Side-chain swaps in a nanobody modelled against a Micromonospora AfsR/SARP regulator

The binder covered a largely hydrophobic helical face of an AfsR/SARP family transcriptional regulator from Micromonospora, together with neighbouring loops that carried charged side chains. All structures and outcomes described here were computed, and no binding was measured.

Target sequence: MGTPKQQLVLVMLALHGGRVVTTDALVDELWPEQPPRSAVANVRTYAGNLRRAFERQNGPTIVRLPGGYRIDLTDE

Starting nanobody sequence: QVQLQESGGGLVQAGGSLRLSCAASGNIFSILGVGWYRQAPGKEREFVAGIGSLVTLYADSVKGRFTISRDNAKNTVYLQMNSLKPEDTAVYYCAAIVLPGLKTYWGQGTQVTVSS

A model of the two together, with the target as the first chain:
Amino acid sequence: MGTPKQQLVLVMLALHGGRVVTTDALVDELWPEQPPRSAVANVRTYAGNLRRAFERQNGPTIVRLPGGYRIDLTDE
Amino acid sequence: QVQLQESGGGLVQAGGSLRLSCAASGNIFSILGVGWYRQAPGKEREFVAGIGSLVTLYADSVKGRFTISRDNAKNTVYLQMNSLKPEDTAVYYCAAIVLPGLKTYWGQGTQVTVSS
């Protein structure tokens, strides 16, 4: 499901399924030491790519919210 | 299908330590990540810590006190809980997020009780 950083976004959202993960939390995890100036925009791109990929496959929904992102998952 | 079995809960005095284990079986190669969650009576379940192939994650309330790790040979994820506080008292659940579809499989839970 995309680049390594995009996969990390997916793991973070999935582990918090149904709850908002803040943009700051995503940035801190993706770049623990020194985020690029474009970090917020990069996160938005990664989340957008994941959302579109899931839409094509009728997969889970990724919602953009003020301050962060959420993925809605199914329980078994 | 993935099955999860938690163990290692119990009663401990404040300041003490416990190690929880989450042993996975079944279709383990489809697991994207494993999380620990906890629920105290009358409260919503909350995220505690999680581990994927390239990441470990912690709730702010446990950073510096809890450590998540895994042993791939045993298909087991561990939660080392140090400096325990009474507010850590809860039932602890592990959950596996699996591909495809990001379905979630839950363990049965293990009780952790921290006395003052």

Residues were numbered sequentially along each chain, without an antibody numbering scheme. In the starting model, the nanobody's Leu32 in CDR1, Val55 and Leu57 in CDR2, and Ile97 in CDR3 rested on the target helix that included Leu8 to Leu15. Framework Tyr37 hydrogen-bonded to the backbone of target Leu15, Phe47 lay against target His16, and Glu44 and Arg45 engaged target Arg19. CDR3 residues 102 to 105 reached a hydrophobic patch and the target's acidic C-terminal tail. Each candidate was made from, and compared with, the best design so far, called the parent sequence.

The first candidate, V34T in CDR1, ranked about level with the parent sequence and was not kept. Valine and the similarly shaped threonine both only grazed target Leu15, so the added hydroxyl apparently mattered little. Elsewhere, binder Leu102 gained a contact with target Ile71.

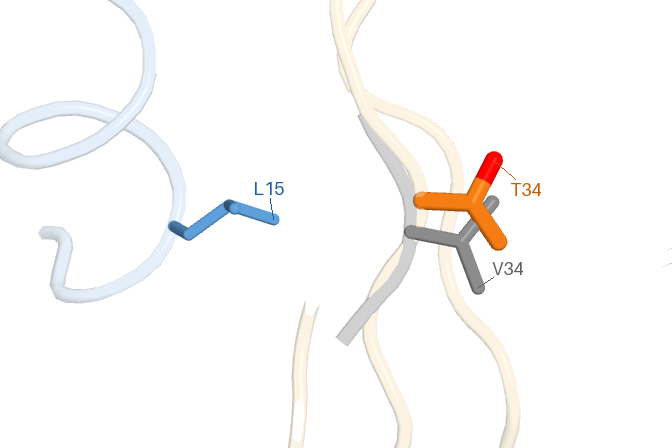
V34T beside target Leu15, with the old side chain in gray, the new one in orange and target residues in blue. These views use one predicted model apiece and draw its polar contacts as dashes; the description keeps to bonds found in a majority of the models.

G35I, also in CDR1, ranked lower. Binder Gly35 had lain at the edge of contact with target Leu15, and with isoleucine the complex could not be modelled reliably. Glycine has no side chain, and there was probably too little room here for one.

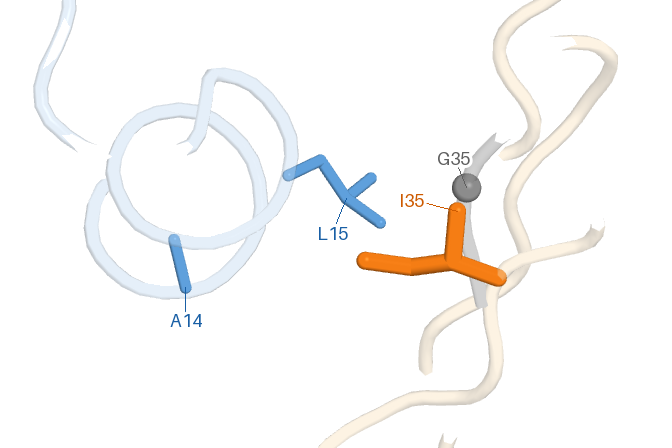
G35I with target Ala14 and Leu15.

With G52V in CDR2, the nanobody was predicted to bind more weakly. The glycine had brushed target Val11, whereas the variant had no dependable placement. Although valine suited this neighbour chemically, its branched side chain may have crowded the site.

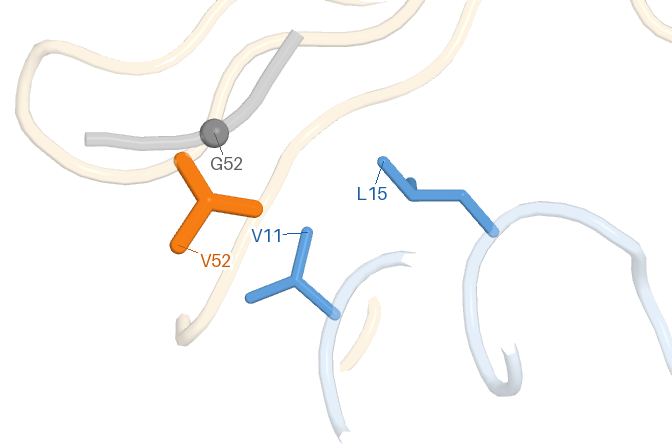
G52V with target Val11 and Leu15.

L54V left the ranking essentially unchanged and was set aside. This CDR2 leucine had only skimmed target Pro4 and Leu8, and the shorter valine made no consistent contact, suggesting that little had been at stake.

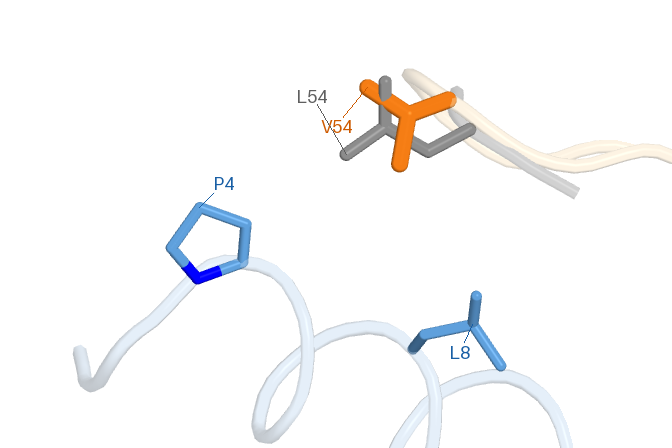
L54V with target Pro4 and Leu8.

The candidate combining L32F, V34T and G52S was predicted to bind more tightly and became the parent sequence. Binder Phe32 covered target Leu10 and Val11 as leucine had, and Thr34 stayed marginal to target Leu15. Ser52 sat against target Val11, which glycine had hardly reached. Binder Val55 gave up that same residue, while Leu54 gained target Gln7 and Ile97 gained target Leu15. A small serine may have filled space without crowding it, but the swaps came together and none could be credited alone.

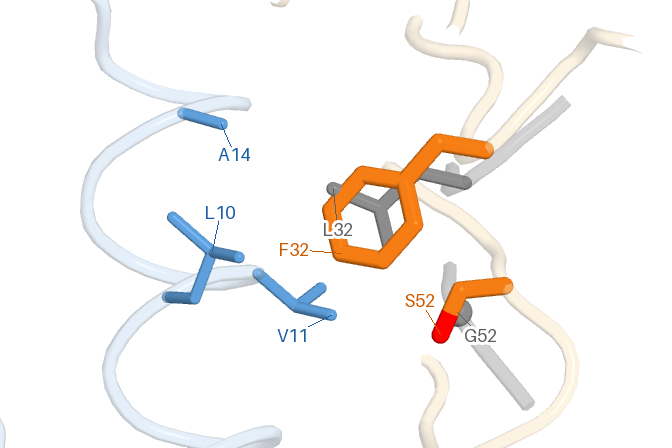
L32F and G52S with target Leu10, Val11 and Ala14.

I97M in CDR3 was inferior by the score. Isoleucine had bridged target Ala14, Leu15 and Leu73, and methionine let go of Leu73. New contacts from binder Phe32 and Leu102 to target Ala14, and from Leu102 to target Ile71, did not compensate. Isoleucine's compact shape, branched near the backbone, seemed to fit this hydrophobic site better.

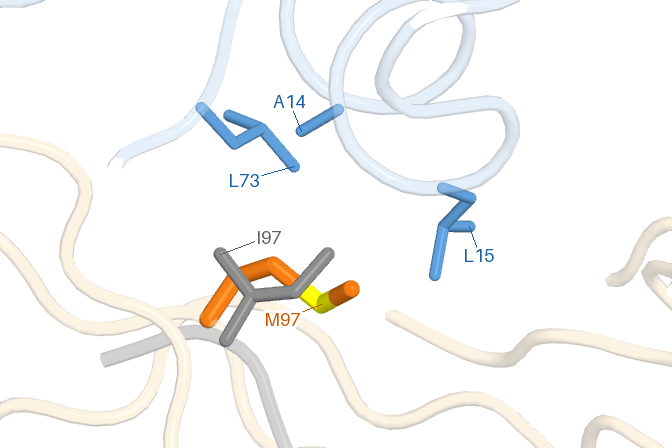
I97M with target Ala14, Leu15 and Leu73.

The modelled interface deteriorated sharply with T56P, I97L and K103R. Binder position 56 remained peripheral to target Glu29, but Leu97, like methionine, missed target Leu73. Arg103 leaned on target Asp75 and lacked the salt bridge that lysine had made with target Glu76. Binder Thr104 lost its backbone hydrogen bonds to target Thr74 and Glu76, and Leu102 traded target Phe54 for Ala14 and Ile71. The loosened hold on the tail was a plausible cause, though it could not be assigned to one swap.

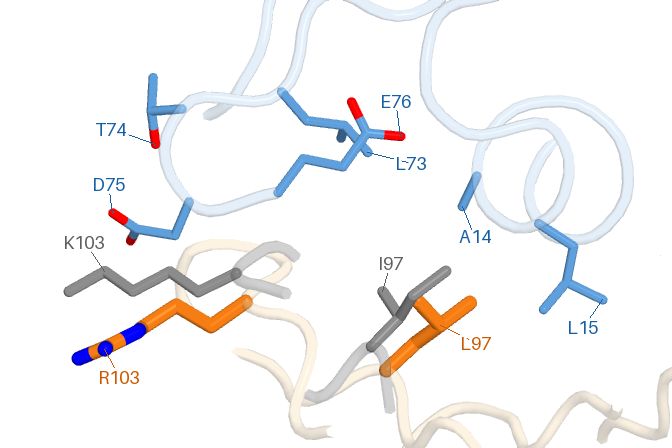
I97L and K103R with target Ala14, Leu15 and Leu73 to Glu76.

F32G ranked far lower. Removing the ring ended this CDR1 position's packing on target Leu10 and Val11. Binder Ser52 also lost target Val11, and Thr104 lost its backbone bonds to the tail, suggesting that a hydrophobic side chain at position 32 helped seat the whole nanobody.

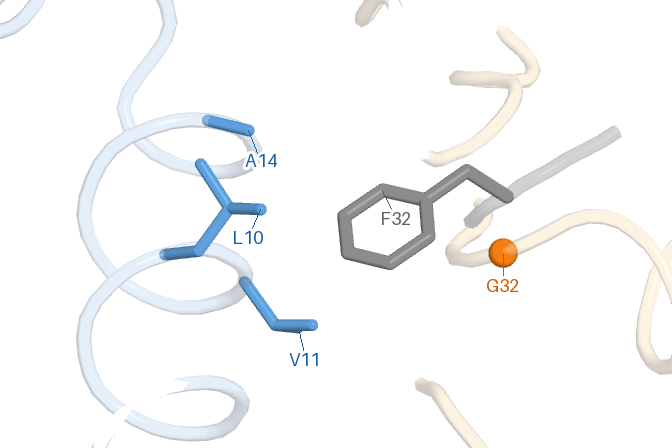
F32G with target Leu10, Val11 and Ala14.

The G35H candidate was predicted to bind much worse. Glycine's faint contact with target Leu15 gave way to an uncertain binding arrangement. Histidine differed chemically from the isoleucine tried earlier, so size was the likelier shared problem.

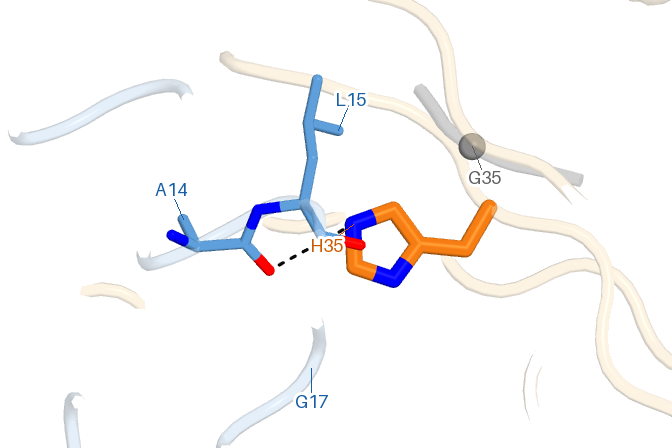
G35H with target Ala14, Leu15 and Gly17.

Together, F32L, G33P and G50Y were markedly inferior by the score. In the parent sequence, Phe32 had covered target Leu10 and Val11, while Gly33 in CDR1 and Gly50 in CDR2 bordered target Leu15. The variant could not be placed with confidence. Since leucine had worked at position 32 in the starting model, suspicion fell on the rigid proline or the bulky tyrosine.

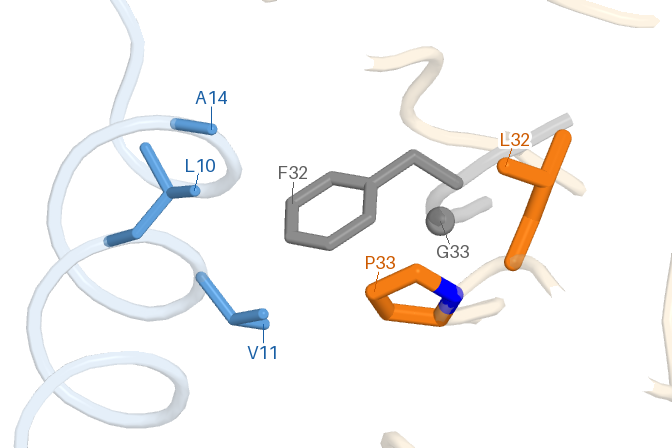
F32L and G33P with target Leu10, Val11 and Ala14.

I51P in CDR2 ranked much lower and yielded no reliable complex. Isoleucine had scarcely met target Leu15, so lost packing explained little. Proline restricts the backbone and cannot donate a backbone hydrogen bond, and it may have distorted the start of the loop.

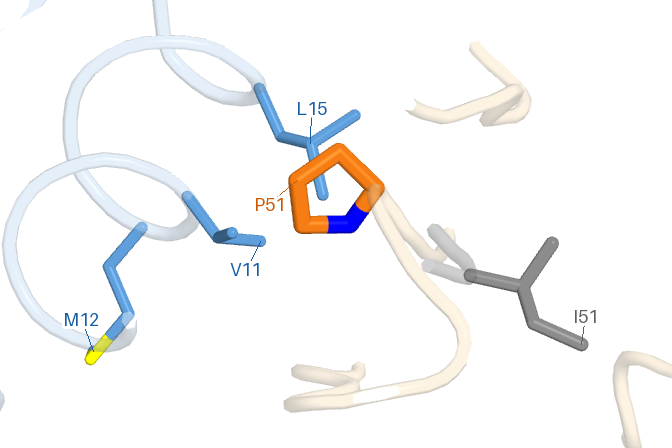
I51P, laid onto the earlier design's pose, with target Val11, Met12 and Leu15.

With G35D, G50P and L54F, the nanobody was predicted to bind far more weakly. Both glycines had flanked target Leu15 and binder Leu54 had rested on target Gln7, but no trustworthy contacts could be read from the variant. A charge beside the target leucine, a constrained backbone or the larger ring could each have contributed.

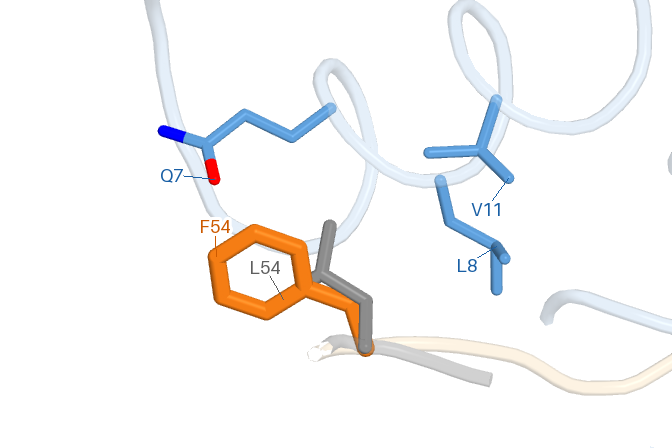
L54F, laid onto the earlier design's pose, with target Gln7, Leu8 and Val11.

The combination of T34I, S52T and L57P ranked lower. Binder Ile34 still only grazed target Leu15, and Thr52 retained target Val11. In CDR2, Pro57 kept target Met12 but exchanged Glu29 for Leu15. These modest changes did not identify a cause, although threonine shared the branching of the valine tried earlier at position 52.

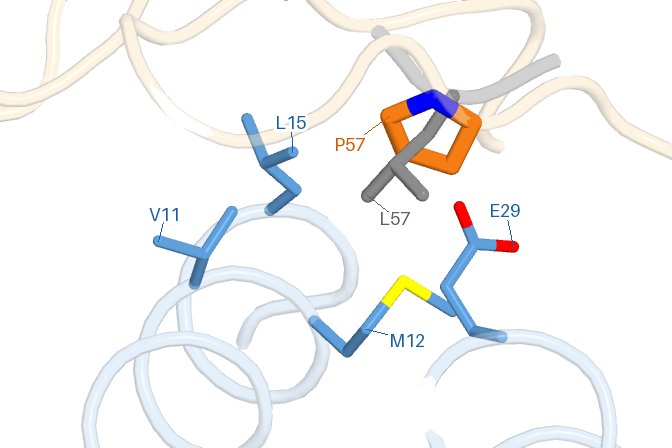
L57P with target Val11, Met12, Leu15 and Glu29.

G35Y, L102M and Y105R made the modelled interface deteriorate greatly, leaving the nanobody's position unresolved. Previously, binder Leu102 had nestled among target Phe54, Pro60 and Leu73, and Tyr105 had lain against target Glu76. Given the earlier results at Gly35, a tyrosine near target Leu15 might have been enough to cause the decline, so the CDR3 swaps could not be judged.

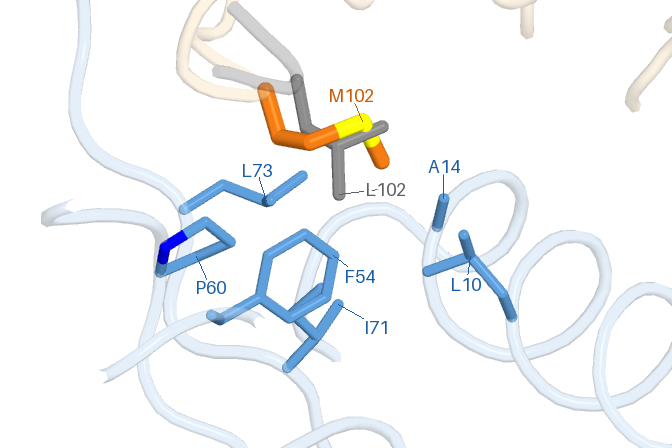
L102M with target Leu10, Ala14, Phe54, Pro60, Ile71 and Leu73.

V55A in CDR2 was predicted to bind better and was carried forward as the parent sequence. Valine had pressed on target Leu8, whereas alanine only brushed target Leu8 and Glu29. The contacts did not explain the gain; the smaller side chain may have let the loop settle more comfortably.

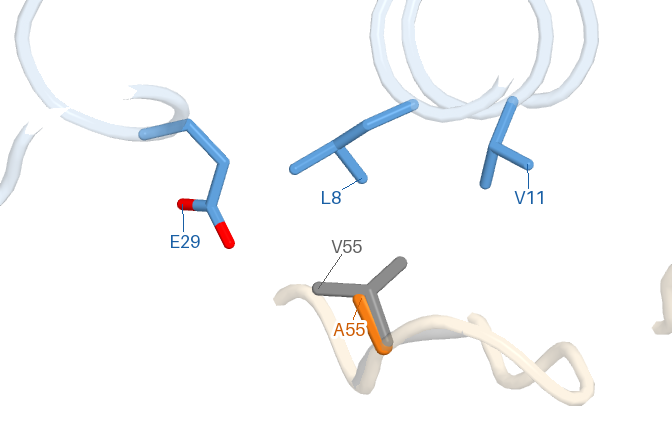
V55A with target Leu8, Val11 and Glu29.

G50W was far inferior by the score. Where glycine had just reached target Leu15, tryptophan produced no credible docked arrangement. This swap showed that a change at binder position 50 could be disruptive alone, probably because the space beside the target helix was narrow.

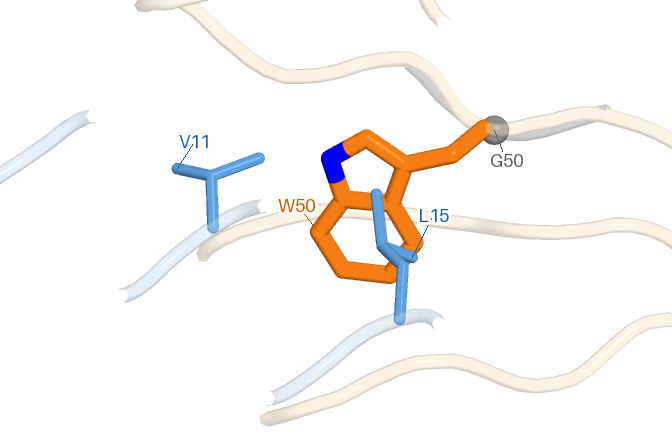
G50W, laid onto the earlier design's pose, with target Val11 and Leu15.

T104R in CDR3 was predicted to bind much more tightly and became the parent sequence. Threonine had held target Thr74 and Glu76 through backbone hydrogen bonds. Arginine preserved these, formed a salt bridge with target Asp75, packed along target Leu73 and Asp75, and hydrogen-bonded to the backbone of target Gly17. Its long aliphatic stem and positive tip appeared well matched to a site where hydrophobic surface met an acidic tail. Binder Leu102 lost target Leu73 and Lys103 lost its salt bridge to target Glu76, but the gains evidently outweighed both.

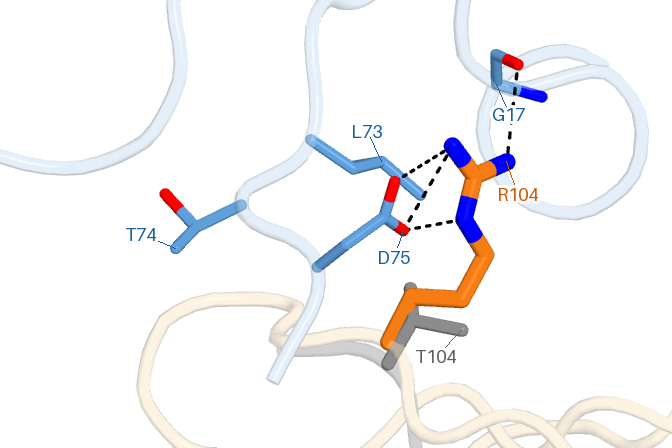
T104R with target Gly17, Leu73, Thr74 and Asp75.

The reversion F32L ranked about the same, and phenylalanine was retained. Either side chain covered target Leu10 and Val11, and with leucine, binder Leu102 regained target Leu73. The site therefore seemed to need hydrophobic bulk but not specifically an aromatic ring.

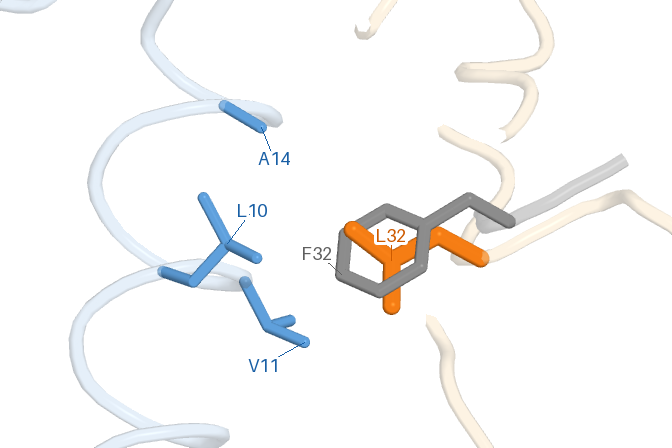
F32L with target Leu10, Val11 and Ala14.

The best design overall carried L32F, V34T, G52S, V55A and T104R. It ranked far higher than the starting nanobody, and its interface was predicted with confidence.

Final nanobody sequence: QVQLQESGGGLVQAGGSLRLSCAASGNIFSIFGTGWYRQAPGKEREFVAGISSLATLYADSVKGRFTISRDNAKNTVYLQMNSLKPEDTAVYYCAAIVLPGLKRYWGQGTQVTVSS

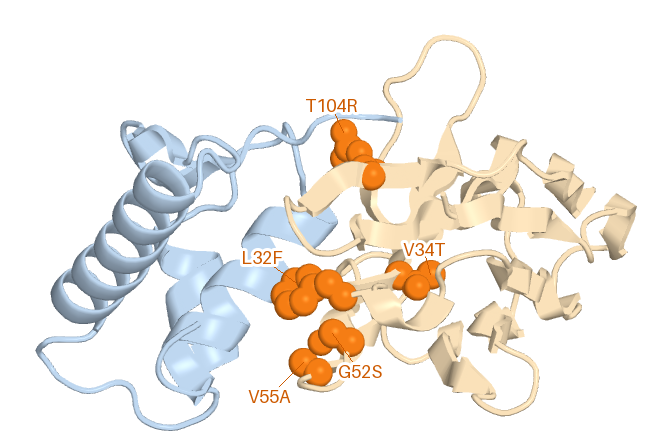
The final complex, with the target in pale blue, the binder in pale orange and side chains that differ from the start as orange spheres.

Overall, the predictions favored a binder that fitted closely over the target helix and gripped the acidic tail. On the helix, they called for leucine or phenylalanine at binder position 32 against target Leu10 and Val11, isoleucine at 97 and alanine over valine at 55. Serine at 52, against target Val11, belonged to the best design but was never tested alone. At the tail, the clearest preference was for arginine at 104, pairing with target Asp75 while keeping the backbone bonds to Thr74 and Glu76.

The final model also drew support from binder Leu57 on target Met12 and Glu29, Leu102 on target Phe54 and Pro60, Lys103 and Tyr105 on target Glu76, and Trp106 hydrogen-bonded to target Asp75. Framework Tyr37, Glu44, Arg45 and Phe47, which were never varied, held target Leu15, His16 and Arg19. The predictions disfavored replacing binder Gly35 or Gly50 near target Leu15, stripping the side chain from position 32, and placing valine at 52 or proline at 51. Light contact with this target was thus not necessarily a sign of room to spare.